# Mutations of a minibinder against a bacterial IrrE N-terminal-like domain

The site on this bacterial IrrE N-terminal-like domain-containing protein posed a problem of mixed chemistry. Its strands presented aromatic and aliphatic side chains beside acids and lysines, so a binder had to cover nonpolar surface without stranding charges away from water. Every structure and binding outcome described here was computed, not measured.

Target sequence: MPNREYIQNVANKLIKKFDTRDPFQLCQAIGVEVFYADLGNLKGMYKYLKKNRFAVINENLDPFTKTLVCAHELGHDILHQNLARKVCLQEFILYDMKSRPEYEANLFASEILLPDDIILNLARDGYDIEQISKELCTDINLIALKVSSMNTRGYRFDNTIDAKCNFLK

Starting binder sequence: MSKAELRKLIMEIFRRALEESGSENPEELMKALEDMLKDSPHILRLLEKILSKIDPDDEESLKDLGEFLAVLVKAYMKKKKQQ

In silico complex, binder last:
């Protein structure tokens, strides 16, 4: 099973290879097709069907949430293709941490969307996680997940916020 | 292939999947699929692209597509109940 270091490494290699953190551009670059449809309470889903790898994003989500879901589904393409050949991976609740594959896809999304150096610079300026979230206009749960990942790699952030939430309503 | 022919093919794939799974209300689910395909051109385009890459004799891929259709239909039905 991939560990946190492995997930960071594959995200960084992808970013370096294509010189972008934009998950829509990354999907296009590696051949993951992205579609939009009204999915009711699903936020998104990922499916691998033969040579067709695709994500469907709920068209009713705001632009930030669409970007987060796209990064999450890209995580499934990178980490969970074998699982996705057997079942459609469905996202009713973003940051569902009870499932290992969902945790891994959320972690991957945080590594794609949030550069280490931006988090480090704000922390060095005295910002806590809540202040970083406001400064970056980014959901506090994504920041907490990113900081938790950075702490496992030797950083010493104070992370008092539980990353489990249902912010994609 | 015409859009009507495409919808008919998708309906047949789903019908077979429901029969294999032993679904309780196949006619309700089939009606929901028909309505969904008429209401969402983006889903119809998605399914057309997927079908173009599937060998029609590949039973495993058709069953997998049927399972995927069930996910979409359930999401569509939940949306209609809230209206």
């Amino acid at each position: 099973m991939p560990n946190r270091e492995y997930i960071q490494n594959v995200a960084n290699k992808l970013i370096k290879k294509f010189d972008t953190r934009d998950p829509f551009q990354l999907c296009q670059a590696i051949g993951v097709e992205v579609f939009y449809a009204d999915l009711g309470n699903l936020k998104g889903m990922y499916k691998y069907l033969k040579k067709n790898r695709f994500a469907v994003i709920n068209e009713n989500l705001d632009p930030f949430t669409k970007t987060l879901v796209c990064a999450h589904e890209l995580g499934h393409d990178i980490l969970h293709q074998n699982l996705a050949r057997k079942v459609c991976l469905q996202e009713f609740i973003l940051y569902d941490m009870k499932s290992r594959p969902e945790y891994e896809a959320n972690l991957f999304a945080s590594e794609i969307l949030l550069p280490d150096d931006i988090i480090l610079n704000l922390a060095r300026d005295g910002y806590d996680i809540e202040q970083i979230s406001k400064e970056l206009c980014t959901d506090i749960n994504l920041i907490a997940l990113k900081v938790s990942s950075m702490n496992t790699r030797g950083y010493r952030f104070d992370n008092t916020i539980d990353a489990k939430c249902n912010f994609l309503k | 292939m015409s859009k009507a022919e495409l919808r008919k093919l998708i309906m047949e794939i789903f019908r077979r999947a429901l029969e294999e799974s032993g679904s309780e209300n196949p006619e309700e689910l089939m009606k929901a699929l028909e309505d969904m395909l008429k209401d969402s051109p983006h889903i119809l385009r998605l399914l057309e692209k997927i079908l173009s890459k599937i060998d029609p004799d590949d039973e495993e891929s058709l069953k997998d597509l049927g399972e995927f259709l069930a996910v979409l239909v359930k999401a569509y039905m939940k949306k209609k109940k809230q209206q």

The 83-residue binder engaged the target mainly through its helices 3 and 4. Each mutant was built on and compared with the template, meaning the best design up to that point.

## F68Y and A75R

On helix 4, binder Phe68 packed against target Met45, Lys47 and Cys88, while binder Ala75 grazed target Leu39 and Leu42. The computed outcome of the pair was strongly negative for binding. No reliable pose emerged. A buried hydroxyl or a bulky cation may have fitted poorly, but the two effects could not be separated.

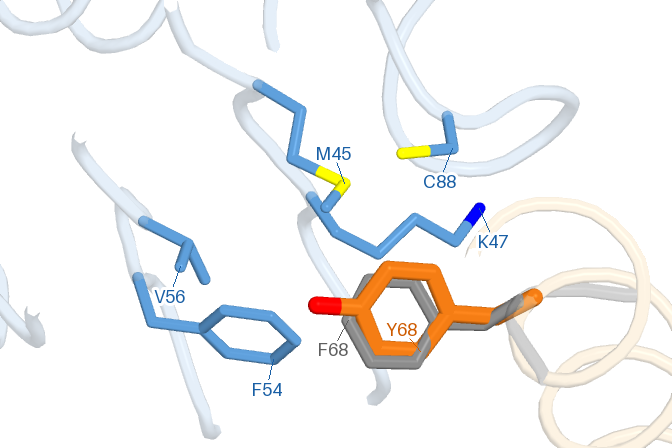
F68Y, with the mutant laid onto the template's pose, near target Met45, Lys47, Phe54, Val56 and Cys88 (in close-ups, old side chain gray, new orange, target blue). Dashes in these pictures mark polar contacts in a single prediction; the text goes by what most predictions agree on, which may be fewer bonds.

## I50S

Binder Ile50, on helix 3, rested on target Phe54. The prediction for I50S was a large reduction in binding. The mutant could not be placed with confidence, probably because a small polar serine could not cover the aromatic ring.

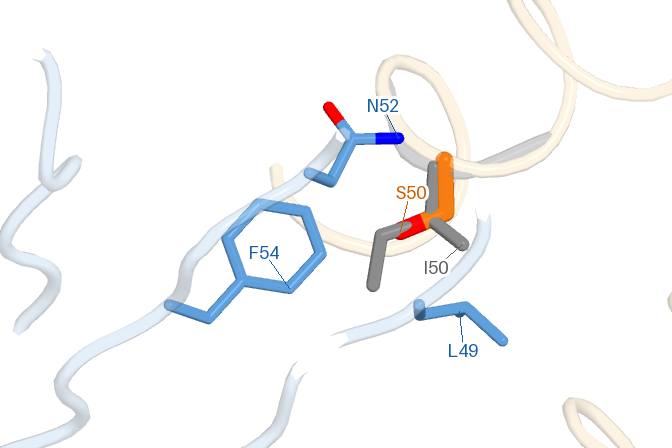
I50S beside target Leu49, Asn52 and Phe54.

## K49E

Binder Lys49, also on helix 3, lay against target Phe35. With K49E, the binder was predicted to bind less tightly. Glutamate kept that contact, so lost packing did not explain the result. Repulsion from nearby target Glu33 was a plausible cause.

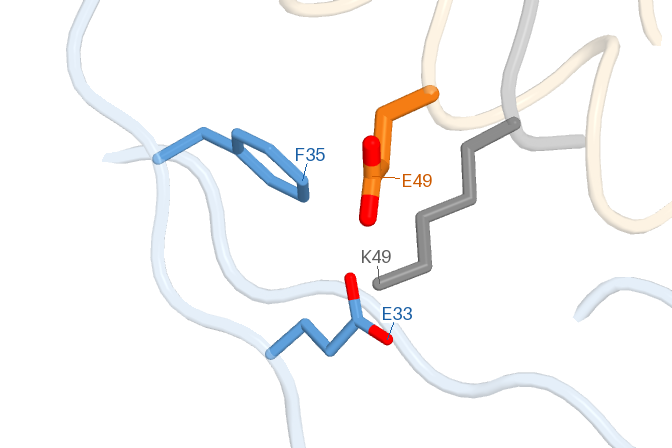
K49E beside target Glu33 and Phe35.

## I50W

This mutation put tryptophan in place of the binder isoleucine covering target Phe54. I50W rendered the modelled binder far less potent at binding. Again there was no dependable pose. Taken with serine, this suggested that the position needed a nonpolar side chain of limited size.

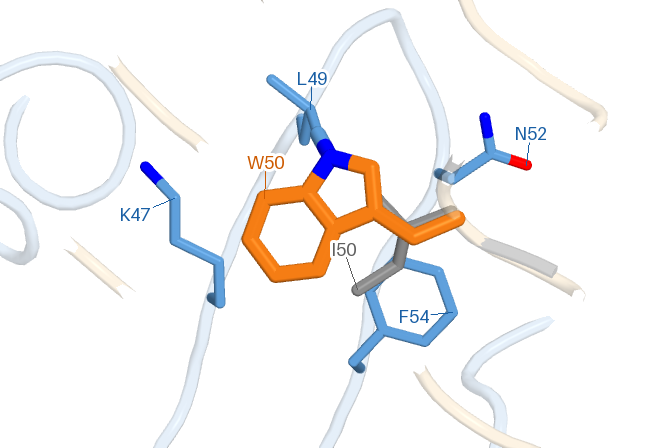
I50W near target Lys47, Leu49, Asn52 and Phe54.

## H42T

Binder His42, on helix 3, made only glancing contact with target Tyr36 and Glu59. H42T pushed predicted binding upward, and the mutant became the template. Threonine lightly touched the same residues, along with target Ala37 and Asp38. Its compact side chain may have sat more easily against this stretch.

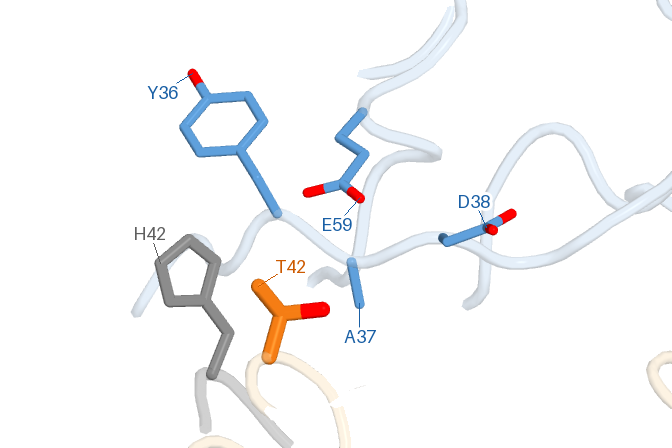
H42T near target Tyr36, Ala37, Asp38 and Glu59.

## S61V and E67Q

On helix 4, binder Ser61 brushed target Leu49 and Lys50, and binder Glu67 had no persistent target contact. The computed effect was positive for binding, and both mutations were kept. Val61 packed on target Lys50, presumably using the lysine's hydrocarbon stem, and Gln67 just reached target Lys86. Binder Thr42 and Val71 gained packing on target Ala37 and Cys88, respectively, and binder Lys53 formed a backbone hydrogen bond with target Asn52. Neither mutation could be credited alone.

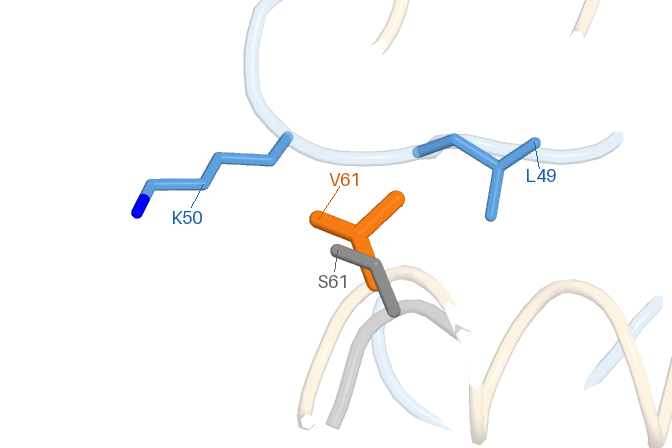
S61V beside target Leu49 and Lys50.

## K79I

Binder Lys79, late in helix 4, formed a salt bridge with target Asp38 and packed on target Gly40. K79I was predicted to reduce binding. Isoleucine retained the glycine contact but could not pair with the acid, a likely reason for the decline. The hydrogen bond to target Asn52 and the packing of binder Ala75 on target Leu42 also disappeared.

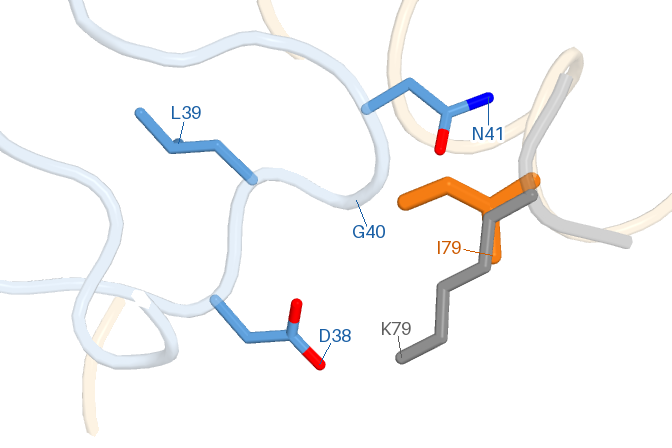
K79I near target Asp38, Leu39, Gly40 and Asn41.

## K79L

Leucine next replaced the same binder lysine, the partner of target Asp38 and Gly40. With K79L, the binder appeared in the model to bind less tightly. Leucine likewise kept only the glycine contact. The agreement between the two substitutions pointed to the missing charge more than to side-chain shape.

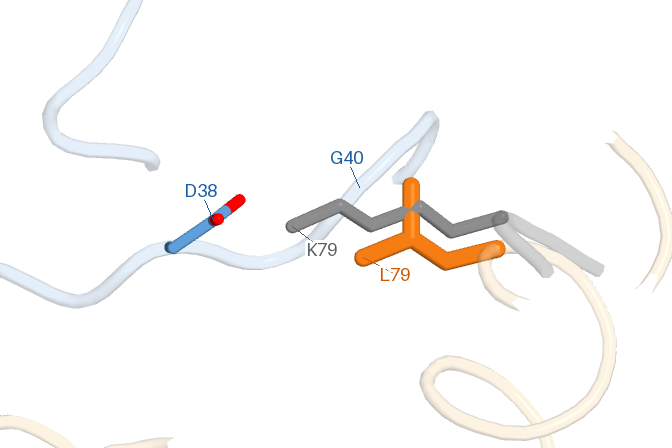
K79L beside target Asp38 and Gly40.

## L46V

Binder Leu46, on helix 3, packed against target Phe35 and Val56. L46V rendered the binder more potent in the prediction and was carried forward. Valine kept Phe35 but no longer packed on Val56, so the contacts did not explain the gain. A shorter side chain may have let the helix settle more comfortably.

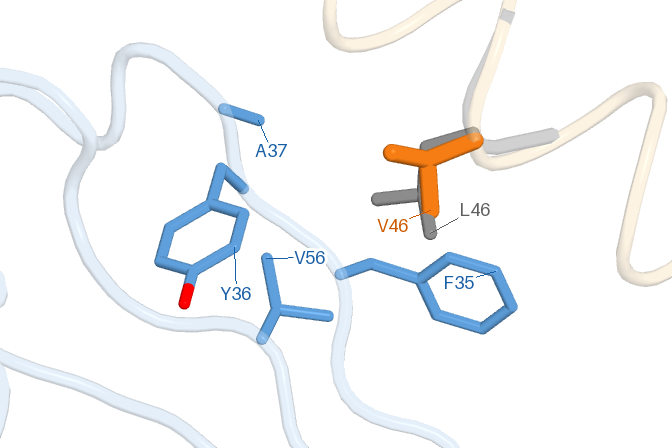
L46V near target Phe35, Tyr36, Ala37 and Val56.

## L65F

Binder Leu65, on helix 4, only skimmed target Leu49. L65F left predicted binding about where it was, and the template stood. Phenylalanine made the same marginal contact, suggesting that the added bulk found little target surface to cover.

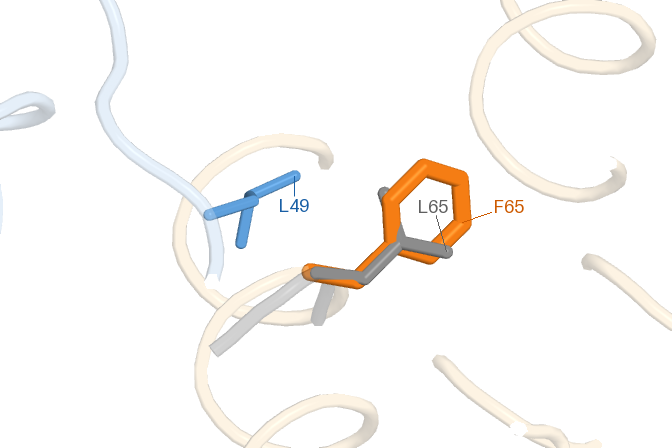
L65F beside target Leu49.

## D64W, V71Y and K78R

Along helix 4, binder Asp64 packed on target Leu49, Val71 on target Met45, Cys88 and Gln90, and Lys78 grazed target Phe92. The computed outcome of the combination was negative for binding.

The pose shifted. Trp64 spread over target Met45, Lys47, Leu49 and Cys88. Tyr71 packed on target Leu39 and Leu42 and hydrogen-bonded to their backbone, while Arg78 held no lasting contact. Binder Glu60 gained a salt bridge to target Lys50, but binder Thr42 lost its hold on target Ala37 and Asp38, and binder Lys53 its bond to target Asn52. The large rings may together have displaced helix 3, at a cost their new contacts did not repay.

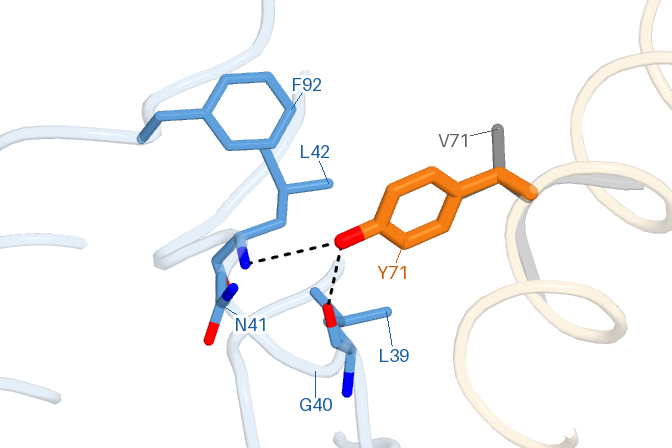
V71Y, with the template laid onto the mutant's pose, near target Leu39, Gly40, Asn41, Leu42 and Phe92.

## D64G

Here binder Asp64, which lay on target Leu49, was changed alone. D64G was predicted to enhance binding and entered the template. Glycine itself scarcely met target Lys47 and Leu49. However, binder Asp58 gained packing on target Lys50, Gln67 a hydrogen bond to target Lys47, and Phe68 packing on target Val56, although Thr42 lost a hydrogen bond to target Glu59. Removing a carboxylate from a nonpolar contact may have let helix 4 seat better, despite glycine's low helix propensity.

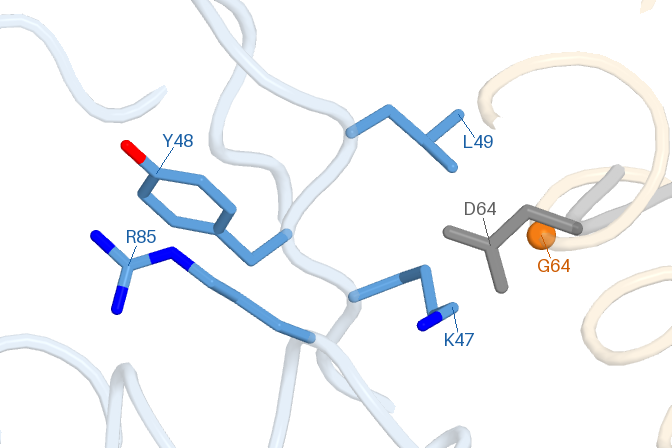
D64G near target Lys47, Tyr48, Leu49 and Arg85.

## D58E, E60F and K78R

Binder Asp58, in a loop, and Glu60, on helix 4, both packed and formed salt bridges with target Lys50, while binder Lys78 brushed target Phe92. With these mutations, the binder was predicted to bind about as tightly, and they were not retained.

Glu58 and Phe60 made only faint contact with target Lys50 and Leu49, respectively. The hydrogen bonds to target Asn52 and the Asp38 backbone were lost, as was binder Phe68's contact with target Phe54. New packing, by Arg78 on target Phe92 and binder Leu65 on target Leu49, may have offset these losses.

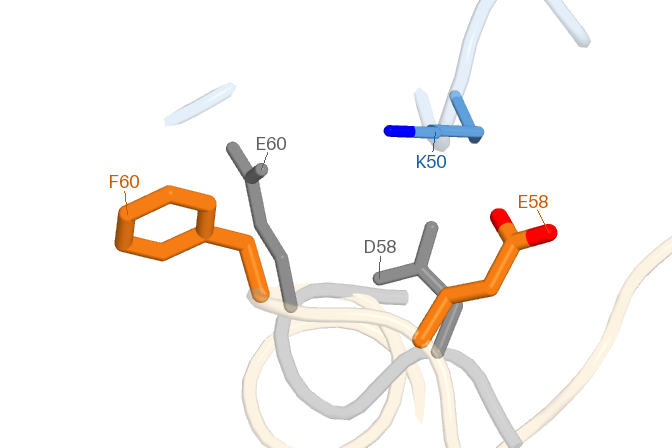
D58E and E60F beside target Lys50.

## S40N, I50V and K78I

Binder Ser40, in a loop, grazed target Asp38. Binder Ile50 by now packed on target Phe35 and Phe54, and Lys78 lightly touched target Phe92. The combination rendered the modelled binder more potent and became the template.

Asn40 remained peripheral, Val50 kept both rings, consistent with a need for a modest nonpolar group, and Ile78 packed on target Phe92. Binder Lys53 gained packing on target Phe54 as Phe68 lost it. Binder Gln67 packed on target Lys47, and Lys74 hydrogen-bonded to target Gln90. Better cover of Phe92 may have helped, but no mutation was tested alone.

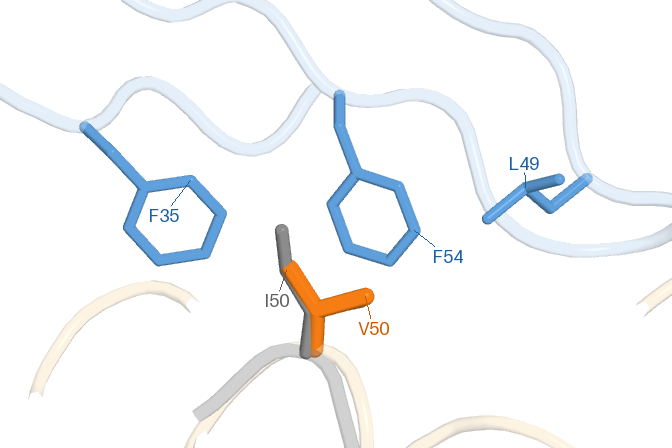
I50V near target Phe35, Leu49 and Phe54.

## I43A

Binder Ile43, on helix 3, skimmed target Ala37 and Asp38. I43A pushed predicted binding in neither direction and was not kept. Alanine still brushed Ala37, and binder Thr42 regained its hydrogen bond to target Glu59. The isoleucine apparently contributed little.

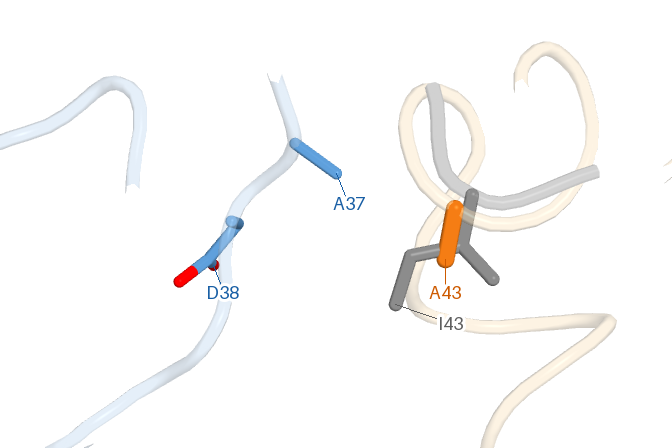
I43A beside target Ala37 and Asp38.

## K31R

Binder Lys31, on helix 2, had no sustained contact with the target. The computed effect of K31R was flat, and the template stood. Arginine also stayed clear of the target and preserved the charge, which probably explained the result.

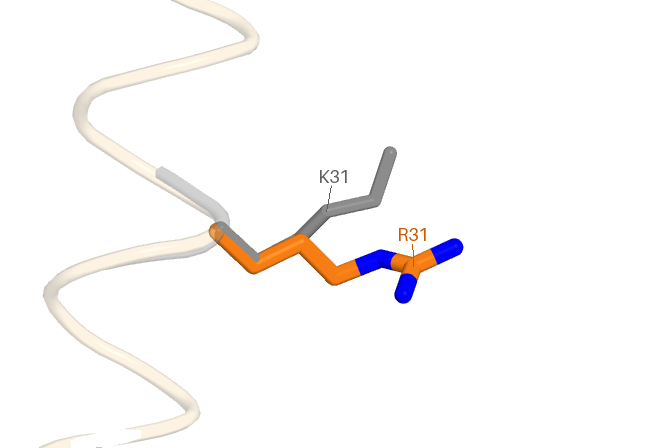
K31R, with no target residue close enough to draw.

## I43A and L51V

On helix 3, binder Ile43 lay lightly against target Ala37 and Asp38, while Leu51 had no regular target partner. The prediction for the pair was essentially unchanged binding, and neither was adopted. Ala43 grazed target Ala37, and Val51 remained off the interface. Binder Thr42 again bonded to target Glu59, while Val50 lost its packing on target Phe35, changes that were apparently minor or offsetting.

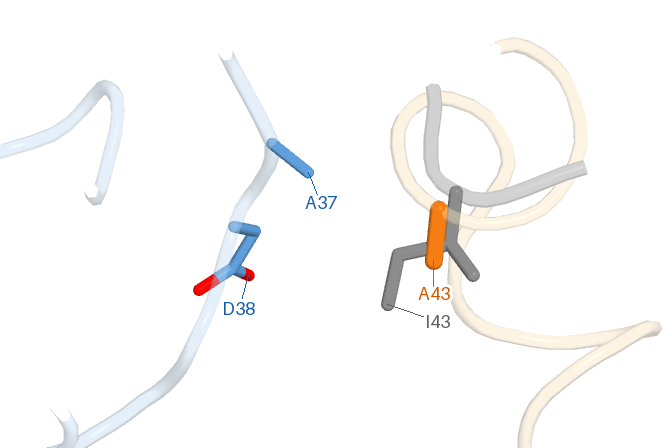
I43A, from the double mutant, beside target Ala37 and Asp38.

## The best design

The best design carried S40N, H42T, L46V, I50V, S61V, D64G, E67Q and K78I. It was predicted to bind far better than the starting binder, with a confidently modelled interface.

Final binder sequence: MSKAELRKLIMEIFRRALEESGSENPEELMKALEDMLKDNPTILRVLEKVLSKIDPDDEEVLKGLGQFLAVLVKAYMIKKKQQ

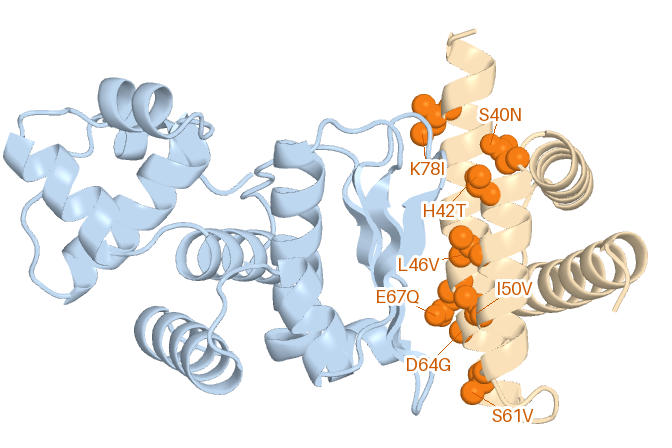
The final complex, with the target pale blue, the binder pale orange and side chains that differ from the start as orange spheres.

## What the predictions favored

On binder helix 3, the predictions favored compact side chains: Thr42 against target Ala37, Val46 on target Phe35, and valine or isoleucine at position 50 over target Phe35 and Phe54. On helix 4, binder Phe68, Val71 and Leu72 covered the patch around target Met45, Ala75 and Ile78 met target Phe92, and Val61 lay on target Lys50. Glycine was preferred to aspartate at binder position 64.

Polar partners surrounded this core. Binder Lys79 paired with target Asp38, the best-supported charge requirement, and lysine was preferred to glutamate at binder position 49. The final model also paired binder Lys53 with target Glu33 and binder Asp58 with target Lys50, although the latter bridge was lost in one combination at no net cost. Binder Gln67, Lys74 and Gln82 hydrogen-bonded to target Lys47, Gln90 and Asn41, respectively.

The predictions argued against serine or tryptophan at binder position 50, aliphatic replacements for Lys79, and the bulky combinations F68Y with A75R and D64W with V71Y and K78R. Overall, they favored modestly sized nonpolar groups against the target's strands, with complementary charges at the rim.